The target is B-cell lymphoma/leukemia 10.

Target sequence: MEPTALSLTEEDLTEVKKDALENLRVYLCEKIIAERHFDHLRAKKILSREDTEEISCRTSSRKRAGKLLDYLQENPKGLDTLVESIRREKTQNFLIQKITDEVLKLRNIKLEHLKGKAS

Starting nanobody, numbered sequentially along its chain: EVQLVESGGGLVQPGGSLTLSCAASGSTFSTLNMAWYRQAPGKKRELVAEIFSALLIIYMDSVKGRFTISRDNAKNSVYLQMNSLRAEDTAVYYCAASKPTRDEYEPDHWGQGTLVTVSS

Structure prediction before any mutation:
């Protein structure tokens, strides 16, 4: 079935955001300090208390960030809520731009794929 | 220099709708993150919505599902569609713009504001 008006479904957009997190994994693991985001992610029900304990048990900042991303990739609202948390911290604005650029890039690739299927 | 001008404010009954517009003049509108803030009497100015792209938008919790932010780069404009308005939405609404390359999240430019009053 062809998407109406060559637009993405909600499921396609969720996949795009999940893929964006994976493509940026090395970069984000290097830059994100997982613990700074626990309060917001718990308040928005993205993480449980148990999840934050599992993340905190990792032995390095990079490993804690990686575990955080694993949780975010499995939640349809994970990426959006991380962006909210970064915005609330009022630092590392460049992370939001990097995420925004990757999401847009992957959306355009998926749209071009859909156009190819119509031809 | 970027200048921001809001319009569309006014008096509306509870449950009503308004569309706020913000026209930007000057260079490079398409590279700016655009936001709406509001300030009720005696309250601090608070973020209502911010648009990073059509795919990444932030709303304050109390307006999710009722307000929609959008932008039109061809018209150098950002909009706030406000539906199901409540008395607590009464405030001066400000358009704001931020450079995405900044490390800190503070608006670089502010409009003069437009008053929205929700009252019987």
């Amino acid at each position: 079935m062809e998407p109406t008006a060559l637009s993405l479904t909600e499921e396609d957009l969720t996949e795009v955001k999940k893929d964006a997190l994976e493509n940026l994994r090395v970069y984000l693991c290097e830059k994100i300090i997982a613990e700074r985001h626990f309060d917001h992610l718990r308040a928005k029900k993205i993480l449980s208390r148990e999840d934050t304990e599992e993340i905190s048990c990792r032995t390095s900042s990079r490993k804690r960030a990686g575990k955080l991303l694993d949780y975010l990739q499995e939640n349809p609202k994970g990426l959006d809520t991380l962006v909210e948390s970064i915005r609330r911290e009022k630092t590392q604005n460049f992370l939001i731009q990097k995420i925004t650029d990757e999401v847009l890039k992957l959306r355009n690739i998926k749209l071009e794929h859909l156009k190819g299927k119509a031809s | 220099e970027v200048q921001l001008v809001e319009s569309g404010g006014g008096l509306v009954q509870p449950g009503g709708s308004l569309t706020l517009s913000c026209a930007a003049s000057g260079s490079t509108f398409s590279t700016l993150n655009m936001a709406w803030y509001r300030q009720a009497p005696g309250k601090k100015r608070e973020l209502v919505a911010e648009i990073f792209s059509a795919l990444l938008i932030i709303y304050m919790d109390s307006v999710k599902g009722r307000f929609t932010i959008s932008r039109d780069n061809a018209k150098n404009s950002v909009y706030l569609q406000m539906n199901s308005l409540r008395a607590e939405d009464t405030a001066v609404y400000y358009c704001a713009a931020s450079k995405p390359t900044r490390d800190e999240y503070e608006p670089d430019h502010w409009g003069q504001g437009t008053l929205v009053t929700v009252s019987s």

Nothing here has been assayed; all structures and effects on binding are a model's predictions.

## Mutant 1: L55Y

The CDR2 swap L55Y improves predicted binding over the starting design, and this mutant becomes the reference. Like leucine, the tyrosine rests against target L13 and R107 and keeps a backbone hydrogen bond to K17. It trades contact with target V103 for L104 and adds a hydrogen bond to R107. A ring tipped with a hydroxyl probably suits this patch, where leucines lie beside an arginine.

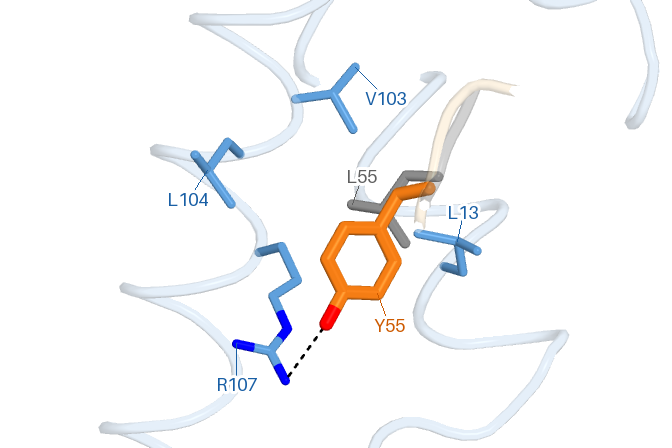
Binder swap L55Y, with the old side chain in gray, the new one in orange, and target L13, V103, L104 and R107 in blue. Only one of the repeated predictions is pictured each time, with dashes for its possible hydrogen bonds; the description keeps to bonds found in a majority of the models.

## Mutant 2: Y55G and S98A

With Y55G and S98A, the mutant comes out far behind in the prediction. The model cannot place it reliably on the target. Binder S98 has no stable contact in the reference, so the likelier cause is glycine removing the ring that meets target L13, L104 and R107.

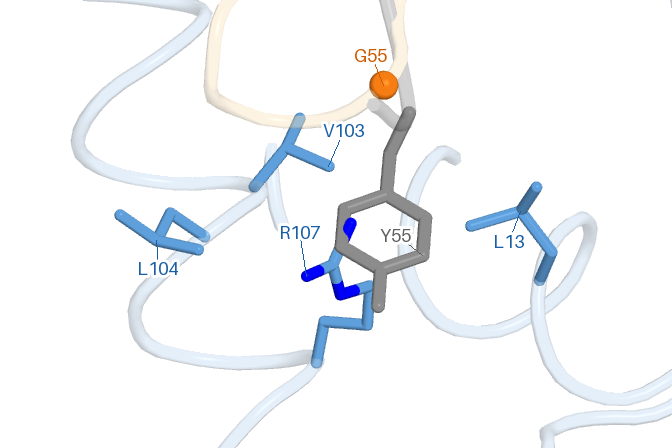
Binder swap Y55G beside target L13, V103, L104 and R107.

## Mutant 3: S53E and D103S

Combining S53E with D103S sharply reduces predicted binding, leaving no dependable complex. In the reference, binder S53 only grazes target T100, while binder D103 pairs its backbone with target Q92 and N93 and leans on F94. A new charge near the target helix or a reshaped CDR3 could be responsible.

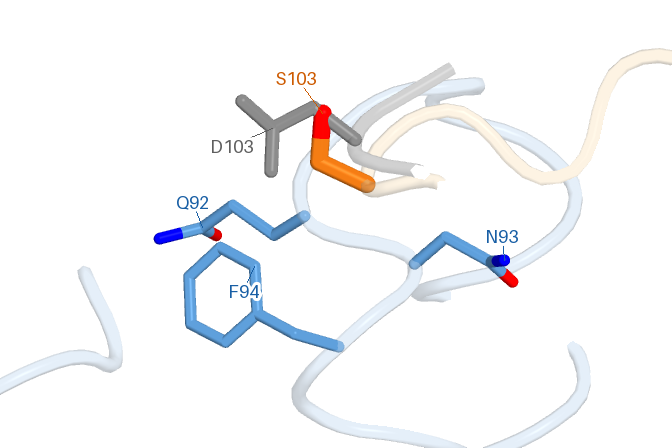
Binder swap D103S, overlaid on the reference pose, with target Q92, N93 and F94.

## Mutant 4: T31S

T31S leaves predicted binding essentially unchanged and is not carried forward. Neither threonine nor serine at this CDR1 position touches the target consistently, so losing a methyl group plausibly matters little.

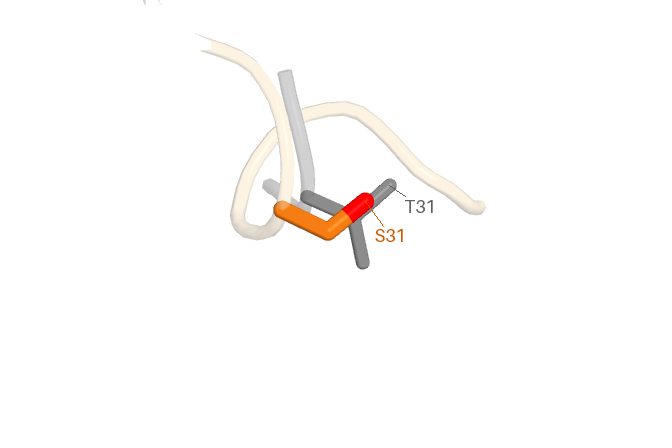
Binder swap T31S, with no target residue near enough to draw.

## Mutant 5: F52S and Y105F

The mutant carrying F52S and Y105F is far less likely to bind, by the model. Binder F52 covers target V83 and I96, whereas serine only brushes T100. Binder F105 stays against target R87 but exchanges K90 and N93 for I96. Binder A54 gains contact with target V103 and L104, while binder L47 leaves R87 and D103 loses its backbone pairing. Uncovering a hydrophobic patch may drive this rearrangement, although neither swap is isolated.

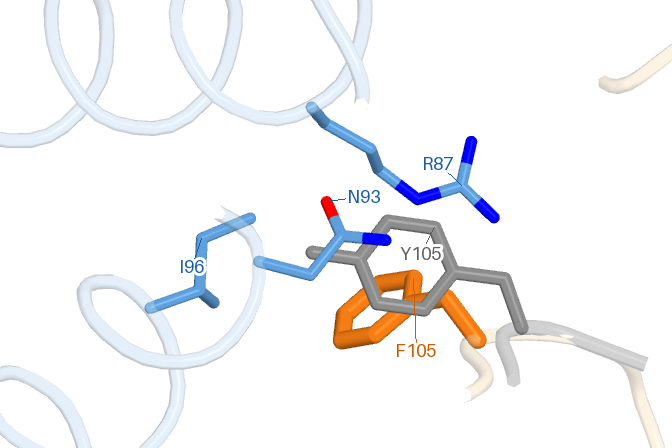
Binder swap Y105F, with the old binder overlaid on the new pose, near target R87, N93 and I96.

## Mutant 6: L56Y

Predicted binding is greatly reduced by L56Y. This CDR2 leucine sits among target L79, I99 and T100; tyrosine instead meets D80, V83, T100 and V103, and neighboring binder Y55 loses its backbone hydrogen bond to target K17. The larger, more polar side chain probably fits the hydrophobic site poorly and displaces the loop.

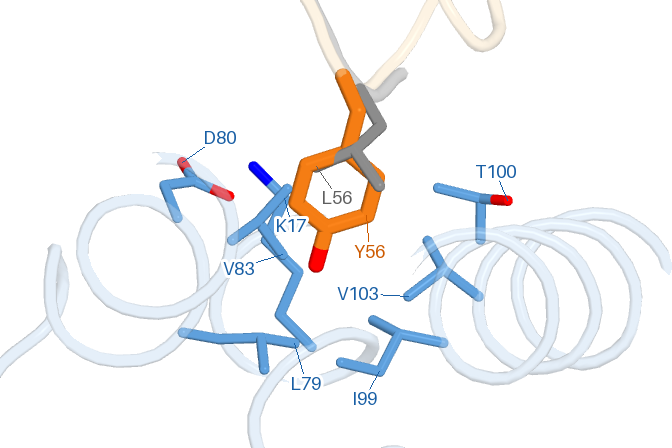
Binder swap L56Y among target K17, L79, D80, V83, I99, T100 and V103.

## Mutant 7: Y55G and Y105E

Together, Y55G and Y105E put the mutant far behind in the prediction. No reliable pose emerges. The swaps remove one ring from target L13, L104 and R107 and another from R87, K90 and N93, which may disturb the CDR2 and CDR3 footholds at once.

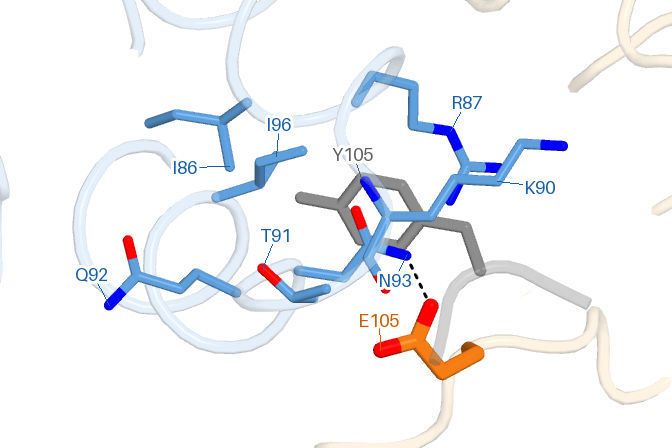
Binder swap Y105E near target R87, K90, N93 and I96.

## Mutant 8: E50D and Y55W

E50D with Y55W makes binding much less likely, by the model, which finds no convincing arrangement. Binder E50 forms a salt bridge with target R87 that the shorter aspartate may struggle to reach. Tryptophan is bulkier than binder Y55 and may not reproduce its hydrogen bond to target R107. Either could account for the result.

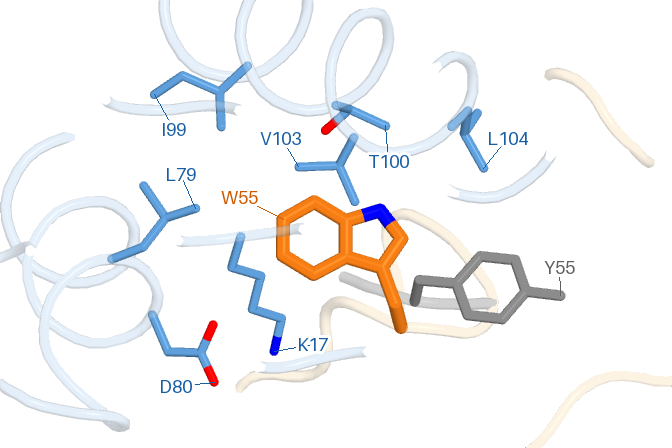
Binder swap Y55W near target K17, L79, T100, V103 and L104.

## Mutant 9: F52R and I58N

The CDR2 pair F52R and I58N strongly reduces predicted binding, and the binder's placement becomes uncertain. In the reference, binder F52 contacts target V83 and I96, and binder I58 lies along target E84 and R87. Both swaps replace hydrophobic surface with polar groups, and the new arginine may also be repelled by R87.

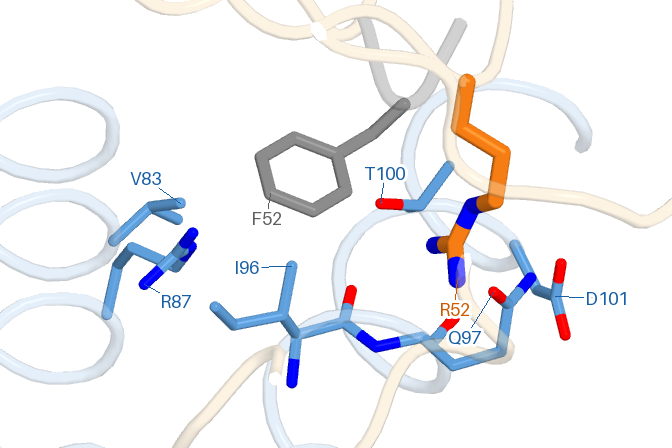
Binder swap F52R, overlaid on the reference pose, with target V83, R87, I96 and T100.

## Mutant 10: Y55I and I58T

A mutant with Y55I and I58T falls far behind in the prediction and has no trustworthy pose. Isoleucine cannot supply the tyrosine's side-chain hydrogen bond to target R107, and threonine offers less nonpolar surface to target E84 and R87. These possible costs cannot be separated.

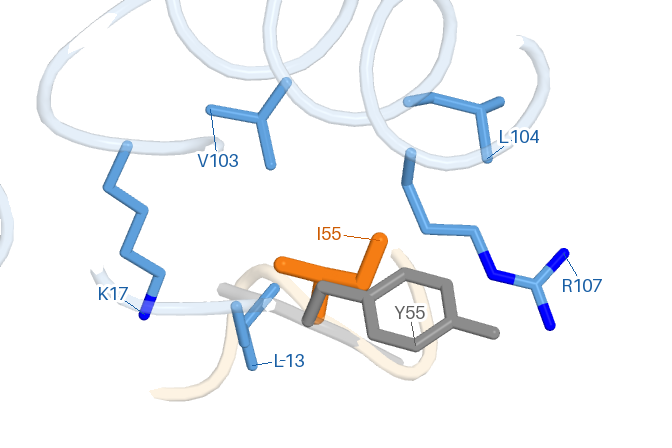
Binder swap Y55I, overlaid on the reference pose, with target L13, K17, L104 and R107.

## Mutant 11: E50R and Y105F

When E50R accompanies Y105F, predicted binding is heavily reduced. The model settles on no clear complex. Charge reversal at binder position 50 would turn the salt bridge with target R87 into repulsion, though losing the tyrosine hydroxyl near target K90 and N93 may contribute.

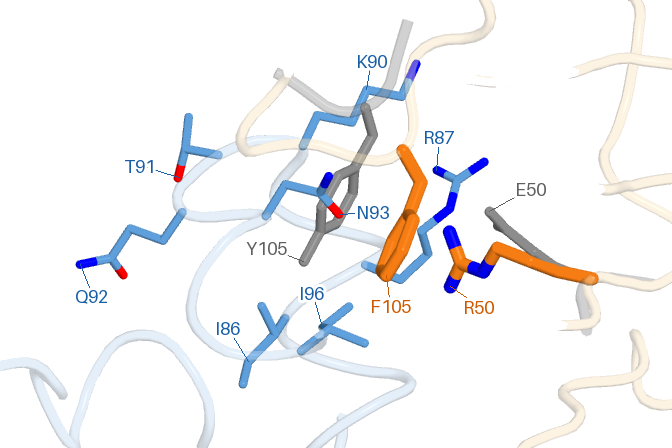
Binder swaps Y105F and E50R, overlaid on the reference pose, with target R87, K90, N93 and I96.

## Mutant 12: S53L and P100S

By the model, S53L plus P100S is far less likely to bind, with no secure placement. Binder P100 rests on target Q97 and makes a backbone hydrogen bond to N93. Serine may loosen a CDR3 shape that proline holds, while leucine at binder position 53 may crowd target T100.

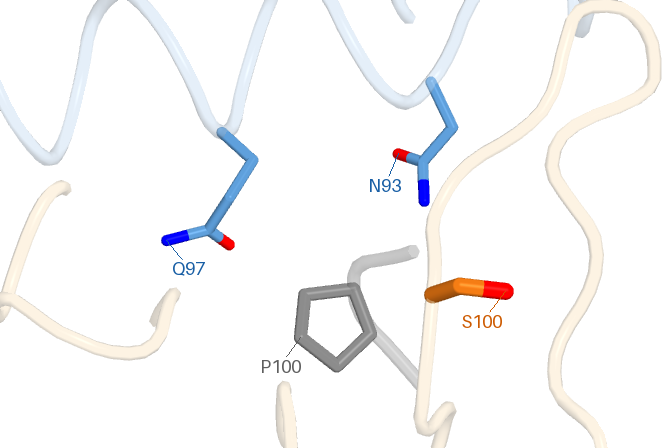
Binder swap P100S, overlaid on the reference pose, with target N93 and Q97.

## Mutant 13: S98I and E104D

The CDR3 pair S98I and E104D comes out ahead in the prediction, and both swaps join L55Y in the reference. Binder position 98 has no stable target contact before or after. E104 only skims target K90, whereas D104 makes a backbone hydrogen bond to target N93. Binder Y105 also gains hydrogen bonds to the backbone of target T91 and N93, although binder L47 leaves R87. CDR3 appears to seat better against this target loop, through either swap or both.

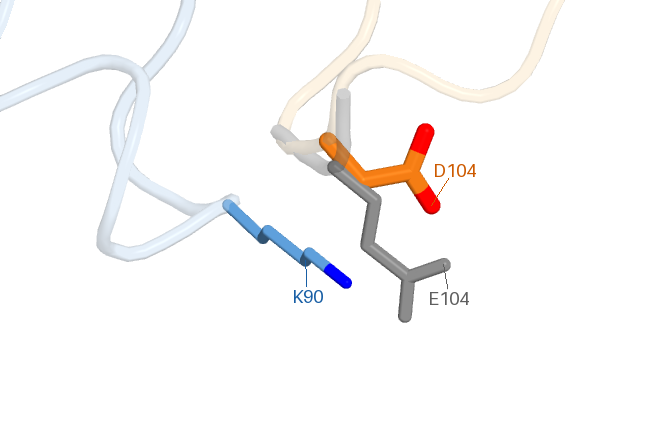
Binder swap E104D beside target K90.

## Mutant 14: E50F and L56I

E50F and L56I greatly reduce predicted binding relative to the new reference, and no reliable complex results. Phenylalanine cannot keep the salt bridge to target R87. Isoleucine remains hydrophobic, but its branching near the backbone may fit differently against target I99 and T100.

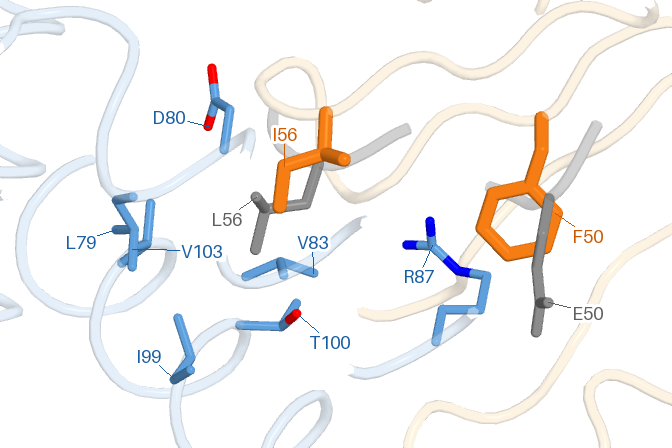
Binder swaps L56I and E50F with target L79, V83, R87, I99 and T100.

## Mutant 15: Y55G and Y105E

Applied to the updated reference, Y55G and Y105E again land far behind in the prediction, without a dependable pose. Binder Y55 still meets target L13, L104 and R107 in the reference, and Y105 now spans R87, K90, T91, N93 and I96. Having I98 and D104 in the binder evidently does not offset this pair of swaps.

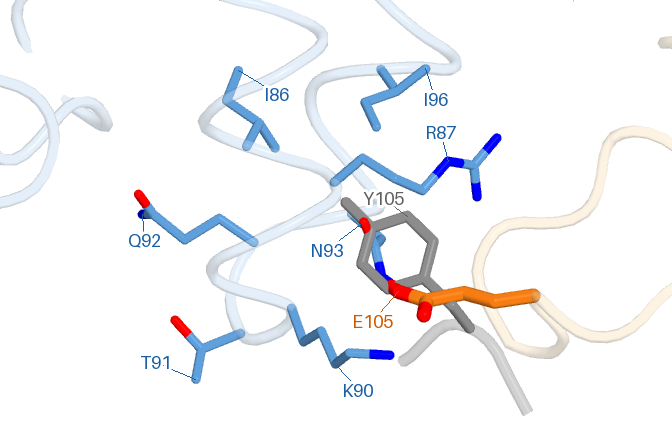
Binder swap Y105E with target R87, K90, T91, N93 and I96.

## Mutant 16: D104E and Y105E

Predicted binding is reduced by D104E with Y105E. Binder position 104 keeps its backbone hydrogen bond to target N93, but E105 retains only K90 among the tyrosine's partners. Binder D103 loses its backbone pairing with target Q92 and gains a hydrogen bond to the N93 backbone, while binder F52 picks up target V83. The altered CDR3 seems to match the target loop less well.

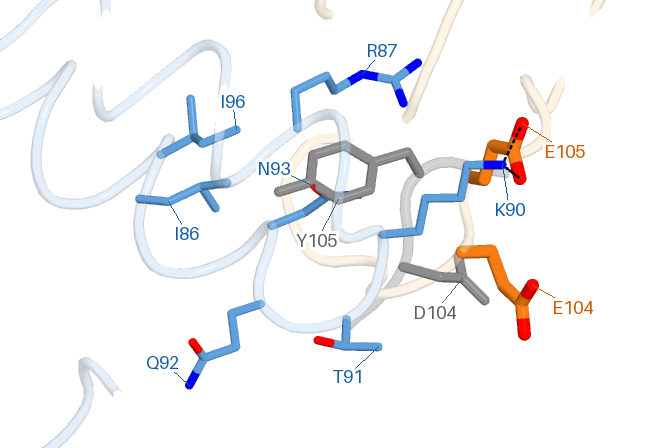
Binder swaps Y105E and D104E near target R87, K90, Q92 and N93.

## Mutant 17: Y105E

Y105E alone is much less likely to bind, by the model. Glutamate forms a salt bridge with target K90 but gives up the tyrosine's other contacts. Binder D103 loses its backbone bond to target Q92, while binder L47 returns to R87. A carboxylate here may be costly to desolvate or may distort an already acidic CDR3. The contacts do not explain why the setback is smaller alongside D104E.

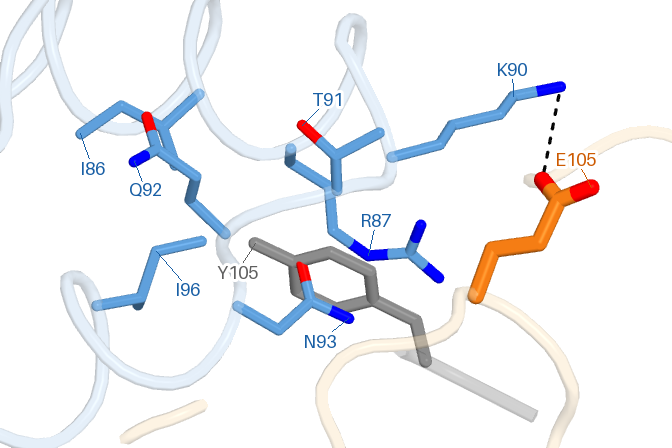
Binder swap Y105E beside target R87, K90, T91, Q92 and N93.

## Mutant 18: P100F and D104E

With P100F and D104E, predicted binding is markedly reduced. Phenylalanine still touches target Q97, but binder E104 hardly reaches N93, losing the backbone hydrogen bond. Binder D103 loses its bond to target Q92, and Y105 separates from target T91. Since E104 keeps its bond in mutant 16, losing proline's rigidity is a plausible but unproven cause.

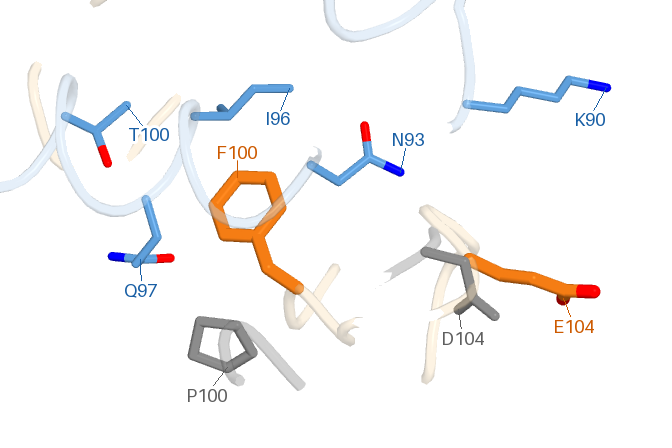
Binder swaps P100F and D104E with target K90, N93, I96, Q97 and T100.

## Mutant 19: L32Y and Y105G

Combining L32Y with Y105G improves predicted binding, and both swaps enter the reference. Binder position 32, in CDR1, makes no lasting target contact either way. Glycine gives up the tyrosine's broad contacts but forms a backbone hydrogen bond to target R87. Binder L47 now meets R87, binder D103 leans on target F94, and binder E106 forms a salt bridge with target K90. Glycine may let CDR3 resettle in a way glutamate does not, though L32Y could contribute indirectly.

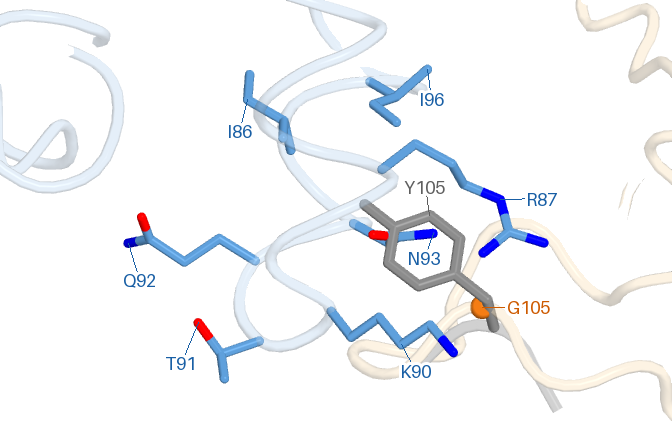
Binder swap Y105G near target R87, K90, T91, N93 and I96.

## Final design

The best design is mutant 19, which carries L32Y, L55Y, S98I, E104D and Y105G. It comes out far ahead of the starting nanobody in the prediction, with a confidently modelled interface.

Final sequence: EVQLVESGGGLVQPGGSLTLSCAASGSTFSTYNMAWYRQAPGKKRELVAEIFSAYLIIYMDSVKGRFTISRDNAKNSVYLQMNSLRAEDTAVYYCAAIKPTRDDGEPDHWGQGTLVTVSS

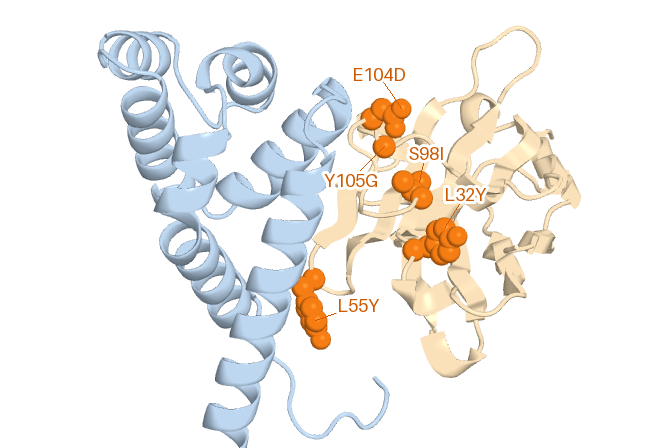
The final complex, with the target in pale blue, the binder in pale orange and side chains that differ from the start as orange spheres.

## What the predictions favor

Against the target's helices, the predictions favor a largely hydrophobic CDR2. Tyrosine at binder position 55, the only gain traced to a single swap, covers target L13 and L104 and hydrogen bonds to R107. Binder F52 supplies a ring for target I96 and T100, and L56 a medium-sized aliphatic side chain for V83 and T100.

Target R87 is a hub, met by an acidic side chain at binder E50, hydrogen bonds from Y37 and the G105 backbone, and nonpolar contact from L47 and I58. Further salt bridges join binder D61, K64 and E106 to target K44, E84 and K90, respectively.

In CDR3, loop shape appears to count for more than extensive side-chain contact. The favored arrangement has binder P100 on target Q97, the D103 backbone paired with target N93, aspartate at 104 alongside I98, and glycine at 105 alongside Y32.

The clearest swaps to avoid are L56Y and Y105E, each of which reduces predicted binding on its own. The predictions also disfavor replacing binder E50, Y55, P100 or D103, enlarging S53, and making F52 or I58 polar, although that evidence comes only from paired swaps.